Side-chain chemistry at a nanobody interface with OsmC

How does a binder grip a surface where charged and oily side chains lie next to each other? Covering a hydrophobic group is generally favorable, but taking a charge out of water has a cost. The bacterial osmotically inducible protein OsmC poses this problem across a site made of strands, loops and a stretch of helix. All structures and binding effects described here are computed, with none measured.

The target sequence is: MVQINIEYLGDLHCKLKHGPSGQEFLTDAPVDNQGKGEYFSPTDLAATAMGSCIATIMGIKSREHNIDIKGMKITVLKEMMNQPYRRIKKLMLDVVFPYELNEHDFTIMKNVIKTCPVTRSLHPDIEIEVEYRFAEINK

The starting nanobody is: EVQLVESGGGLVQPGGSLTLSCAASGFTFSDYAMAWYRQAPGKKRELVAFISRKGWTMYMDSVKGRFTISRDNAKNSVYLQMNSLRAEDTAVYYCAASNNDTPRRSWGQGTLVTVSS

Structure prediction before any mutation:
């Protein structure tokens, strides 16, 4: 079981501590919800969890299948909605592999979306769109 | 057959503007994400701008705020508006089309952009 401590500091700022590692960081409300946007917002962290989970599980699968993806970059775009209530509407992911993968390896990486624990834990009405690209072009 | 034809490259002074166009044929354009890449001599081809099938966009950091990618699905075309051009933007610019079903991409022949005084 993992303990996470959250302290409200005022001015819509929170201090978060990961019990096992002692790592700390801050959050803020986003600018479009009364914040100053000085730090990640809570919904920014949810979007971040999606991107980092996918990257981590792809890393695990890459080890199992001897696929070298070191240097892979993921960008997550978060779209909010306000009706019927404020929530994440859509997460759009740009997944950039460091070089062109063959079809077998590409399929292994794409299947990670289905197996990522964060994907399975987020609200099912959140729309997830993924685009895959390659930084290096093999000729 | 898939064809991508770039146009609009040329010589421009620093601070100038240029619009690149890419006309696509031979595939269902709306099913493809589109991108502009560039390659300077001795460098790897790098992503400049990307537009998804549904129209959301991404840019490399050095061009954010200066370049705008757009698409017109009715004209089977993608565009790159380049403003505030710098010498480091000098490269051959390539249009690319991609689809999530295959790792392969389709490429144009490229159009040269030279930024020089």

Residues are numbered sequentially along each chain, without an antibody numbering scheme. Each trial alters the best design so far, called the template, and is compared with it.

The first trial puts isoleucine in place of Met58, in the binder's CDR2 loop, and the modelled interface improves greatly. The starting design cannot be placed reliably on OsmC, whereas Ile58 rests against the target's strand residues Thr75 and Asp94. A compact, branched side chain may seat more readily than flexible methionine. This variant becomes the template.

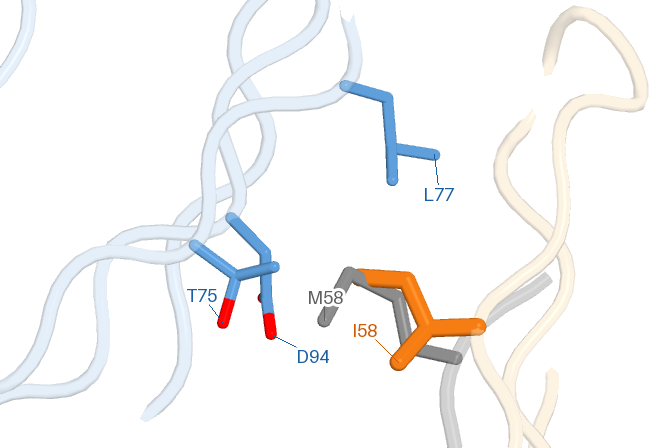
Isoleucine in place of Met58 near target Thr75, Leu77 and Asp94, with the old side chain gray, the new one orange and target residues blue. These views use one predicted model apiece and draw its polar contacts as dashes; only those that persist from model to model count as bonds in the text.

Next comes lysine in place of Trp56, also in CDR2, which scores far below the template. The tryptophan lies against target Leu77, Met92, Leu93, Asp94 and Glu131 and hydrogen-bonds to Glu129. With lysine, the binder's placement becomes uncertain. Despite the nearby acids, a positive charge apparently cannot substitute for a broad ring.

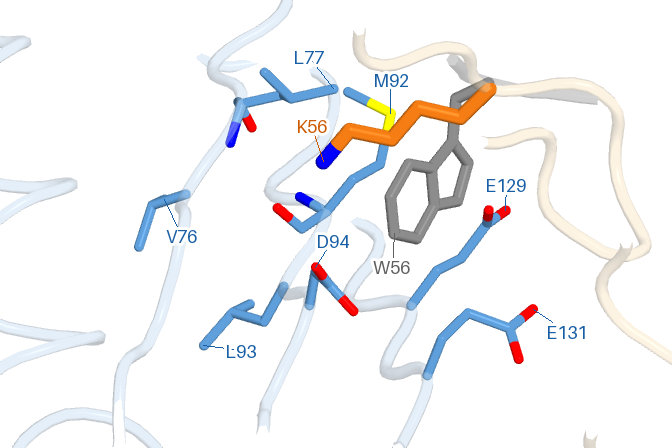
Lysine in place of Trp56, laid onto the template's pose, near target Leu77, Met92, Asp94 and Glu129.

With methionine in place of Trp56, the modelled interface deteriorates sharply. Methionine still reaches target Leu77 and Met92 but gives up the ring's other partners, while binder Arg105 gains contact with target Phe134. Hydrophobicity alone seems insufficient: the indole's breadth and hydrogen-bond donor probably both matter. Trp56 stays.

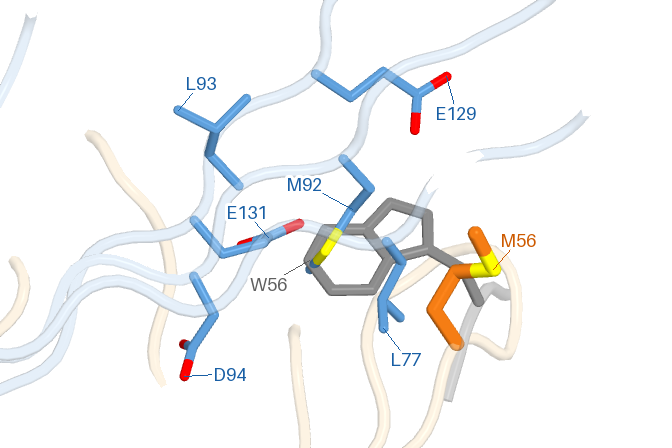
Methionine in place of Trp56, beside target Leu77, Met92, Glu129 and Glu131.

In CDR3, asparagine in place of Arg105 is predicted to improve binding. Arginine hydrogen-bonds to the backbone of target Phe134 and Ala135. Asparagine bonds only to Phe134 but also nestles against it, and the binder's framework Arg45 loses contact with target Glu136. The shorter side chain may fit this strand end better, although the contacts do not clearly explain the gain. Asn105 is carried forward.

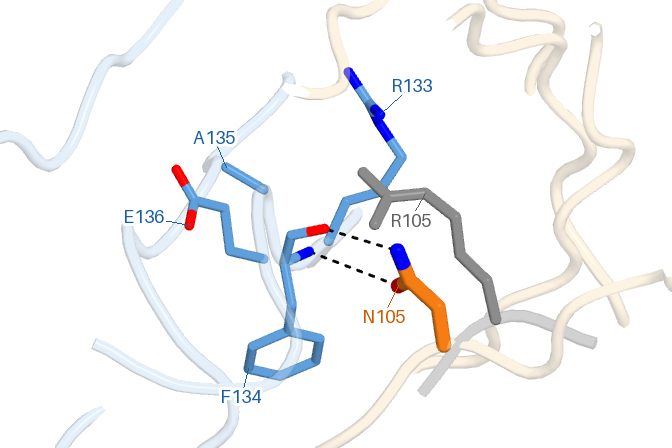
Asparagine in place of Arg105, alongside target Arg133, Phe134, Ala135 and Glu136.

The next trial combines lysine in place of Ala33, in CDR1, with leucine in place of Ile58. The pair scores above the template. Alanine only grazes target Glu131, whereas lysine forms a salt bridge with it, lies along it and Arg133, and hydrogen-bonds to the Tyr132 backbone. Leucine keeps isoleucine's partners and adds target Leu77. Elsewhere, binder Tyr37 meets target Glu136, and binder Asn100 loses a backbone hydrogen bond with target Lys110. Charge pairing and fuller packing are both plausible causes, which this trial cannot separate. Both changes are kept.

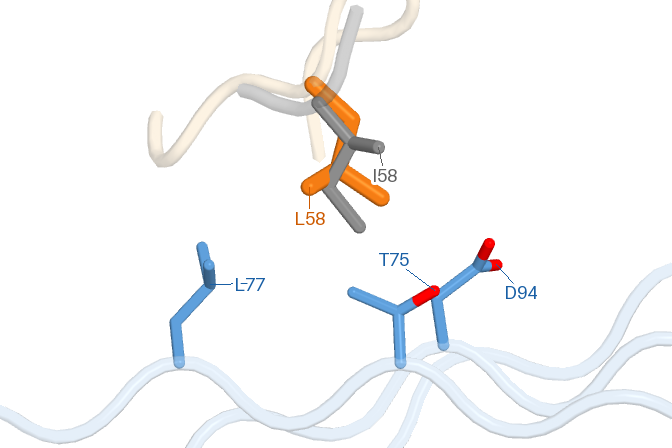
Leucine in place of Ile58, with target Thr75, Leu77 and Asp94.

Tyrosine in place of Arg53, in CDR2, is predicted to impair binding. Arginine engages target Glu131 through packing, a salt bridge and a backbone hydrogen bond, and also bonds to the Val130 backbone. Tyrosine merely brushes Glu131. Other contacts shift too, with binder Lys33 and Phe50 leaving target Arg133. A neutral ring is probably a poorer partner for the glutamate, and Arg53 remains.

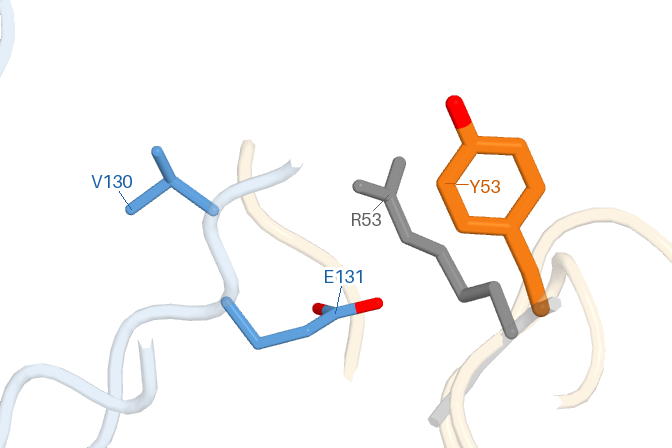
Tyrosine in place of Arg53, near target Val130 and Glu131.

Now take arginine in place of Lys54, in CDR2, together with threonine in place of Asn100, in CDR3. This variant scores far below the template. Either residue at binder position 54 touches target Glu129. Asparagine, however, hydrogen-bonds to the backbone of target Val130 and Tyr132, where threonine makes only glancing contact. Neighboring binder contacts with target Arg133 and Glu131 also lapse. The lost backbone bonds are a likely cause, but neither change is isolated, and neither is kept.

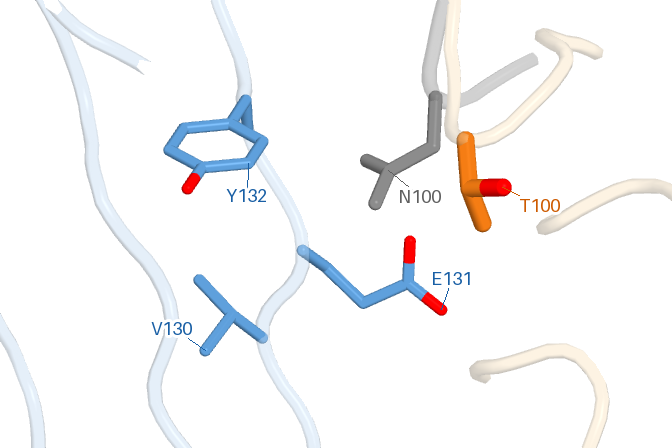
Threonine in place of Asn100, beside target Val130, Glu131 and Tyr132.

With tryptophan in place of Leu58, the modelled interface deteriorates greatly. Leucine covers target Thr75, Leu77 and Asp94, while tryptophan finds no lasting partner. Binder Trp56 also loses its hydrogen bond to target Glu129, and binder Phe50 and Arg53 stop packing against target Glu131. The ring is presumably too bulky here and unsettles its neighbors, so leucine stays.

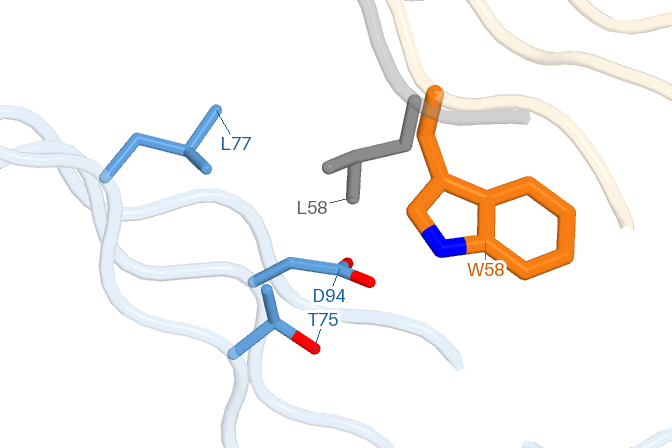
Tryptophan in place of Leu58, near target Thr75, Leu77 and Asp94.

Tyrosine in place of Thr102, in CDR3, scores above the template. Threonine has no consistent contact with OsmC. Tyrosine reaches the target's loop residues Glu100, Leu101 and Asn102, helix residues Glu103 and Phe106, and strand residue Phe134, hydrogen-bonding to Glu100 and the Leu101 backbone. Binder Asn100 regains its bond with target Lys110, and binder Pro103 meets target Arg133. A ring with a polar tip seems well matched to this partly aromatic, partly polar patch. Tyr102 joins the template.

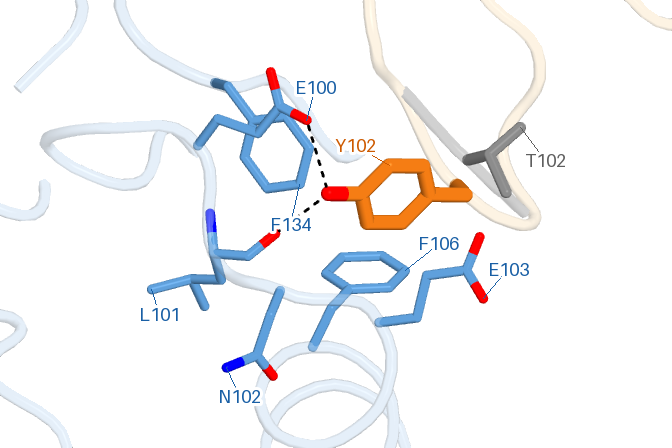
Tyrosine in place of Thr102, with target Glu100, Leu101, Phe106 and Phe134.

Back in CDR2, alanine in place of Thr57 leaves the modelled interface about as good as before. Both residues only skim target Leu77, which suggests that this side chain contributes little. The template keeps threonine.

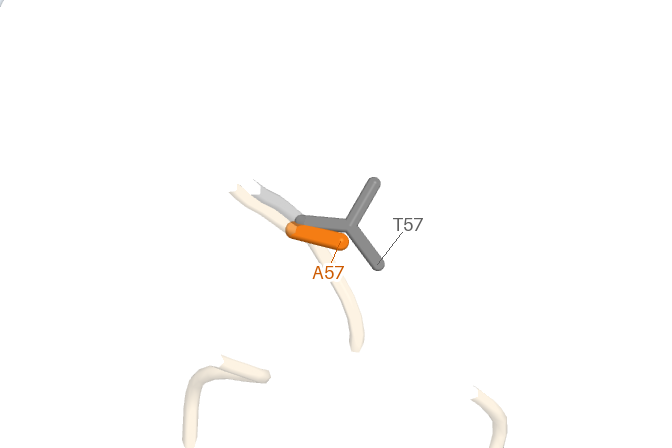
Alanine in place of Thr57, with no target residue close enough to be drawn.

Lysine in place of Tyr102 is predicted to impair binding. Tyrosine's contacts disappear, along with those that binder Asn100 and Pro103 gained beside it. Lysine forms no stable interaction, even with target Glu100 and Glu103 nearby, so this patch appears to reward ring packing over opposite charge. The change is dropped.

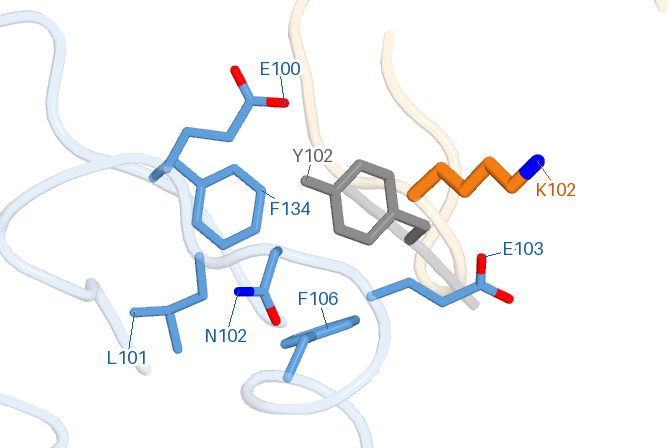
Lysine in place of Tyr102, near target Glu100, Glu103, Phe106 and Phe134.

Tyrosine in place of Asp101, in CDR3, scores about level with the template. Aspartate's salt bridge with target Lys110 gives way to faint contact with Phe106 and Lys110, and binder Asn100 stops packing against target Tyr132. The bridge may be worth little, as is common when water competes for the charges. Asp101 is retained.

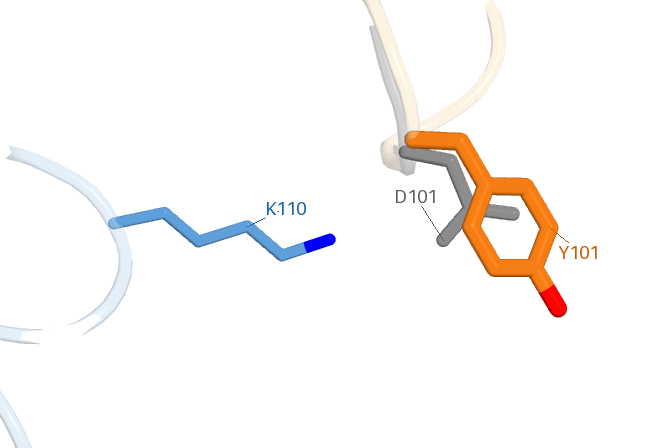
Tyrosine in place of Asp101, beside target Lys110.

With serine in place of Tyr102, the modelled interface deteriorates. Serine just grazes target Phe106, and the same supporting contacts from binder Asn100 and Pro103 vanish. Like threonine, it offers a hydroxyl but presumably lacks the reach and surface of the ring. Tyrosine stays.

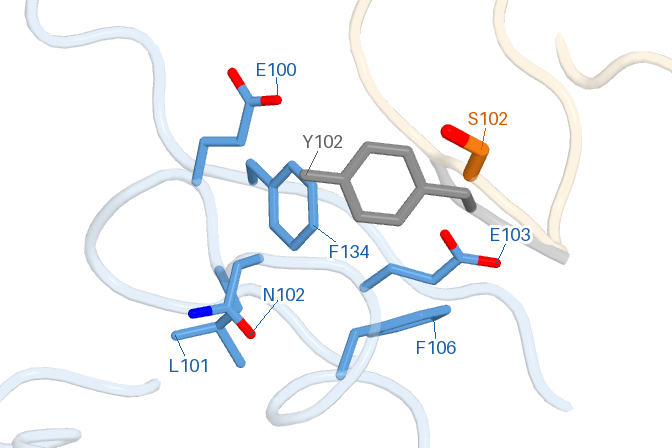
Serine in place of Tyr102, with target Glu100, Leu101, Phe106 and Phe134.

Another trial pairs threonine in place of Asn100 with asparagine in place of Arg104, both in CDR3, and scores below the template. Threonine keeps contact with target Lys110 and Tyr132 but loses the hydrogen bonds to the Val130 and Tyr132 backbone. Binder position 104 trades a salt bridge with target Glu100 for packing against Phe134, while binder Phe50 shifts from target Glu131 and Arg133 to Asp94. Either change could be responsible, although both variants with Thr100 lack the same strand bonds. Neither is adopted.

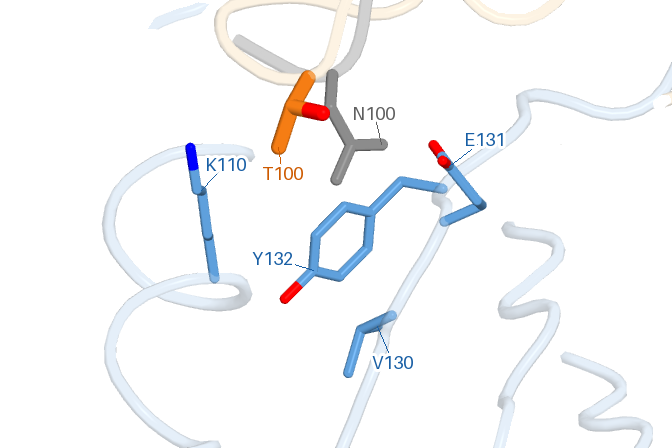
Threonine in place of Asn100, near target Lys110, Val130, Glu131 and Tyr132.

Tyrosine in place of Phe50, in CDR2, is predicted to impair binding. Phenylalanine lies against target Glu131 and Arg133, and tyrosine keeps only Arg133. Although binder Asn100 gains contact with target Glu131, binder Lys33 loses its salt bridge there, and binder Arg53 loses its bond to the target's Val130 backbone. The added hydroxyl may disturb this polar network. Phe50 remains.

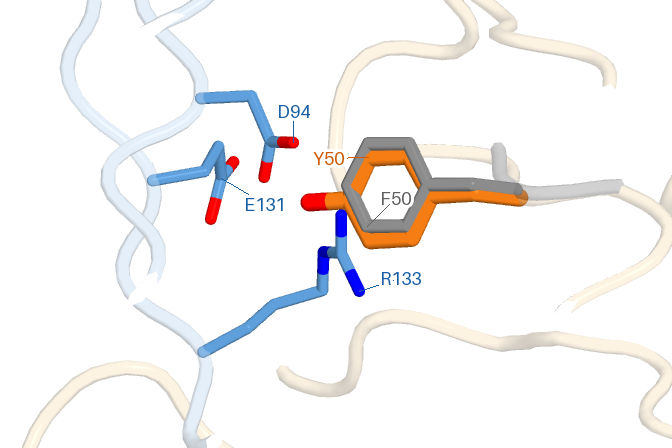
Tyrosine in place of Phe50, beside target Asp94, Glu131 and Arg133.

The best design in the series differs from the start by Lys33, Leu58, Tyr102 and Asn105. It scores far above the start, and its interface is predicted with confidence, though Asn105 is no longer among its contacting residues.

Its sequence is: EVQLVESGGGLVQPGGSLTLSCAASGFTFSDYKMAWYRQAPGKKRELVAFISRKGWTLYMDSVKGRFTISRDNAKNSVYLQMNSLRAEDTAVYYCAASNNDYPRNSWGQGTLVTVSS

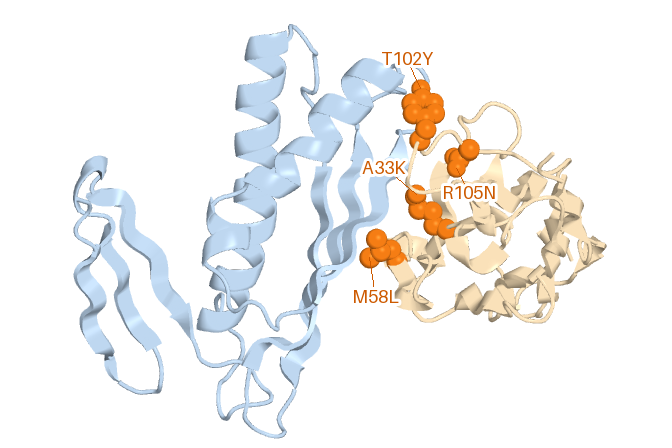
The whole final complex, with the target pale blue, the binder pale orange and side chains that differ from the start as orange spheres.

For this target, the predictions favor a binder that engages the OsmC strand from Glu129 to Phe134 and packs on either side of it. They favor positive side chains at binder positions 33 and 53 around target Glu131, phenylalanine at binder position 50, and probably asparagine at 100 to bond with the strand's backbone. On one side, they prefer tryptophan at binder position 56 and a medium, branched hydrophobic residue at 58. On the other, tyrosine at binder position 102 spans the target's loop and helix. Binder positions 57 and 101 tolerate the changes tried. The predictions argue against replacing the rings at 56 and 102 with small or flexible side chains, adding bulk at 58 or a hydroxyl at 50, exchanging the charge at 53 for a ring, and introducing lysine merely because an acid lies nearby.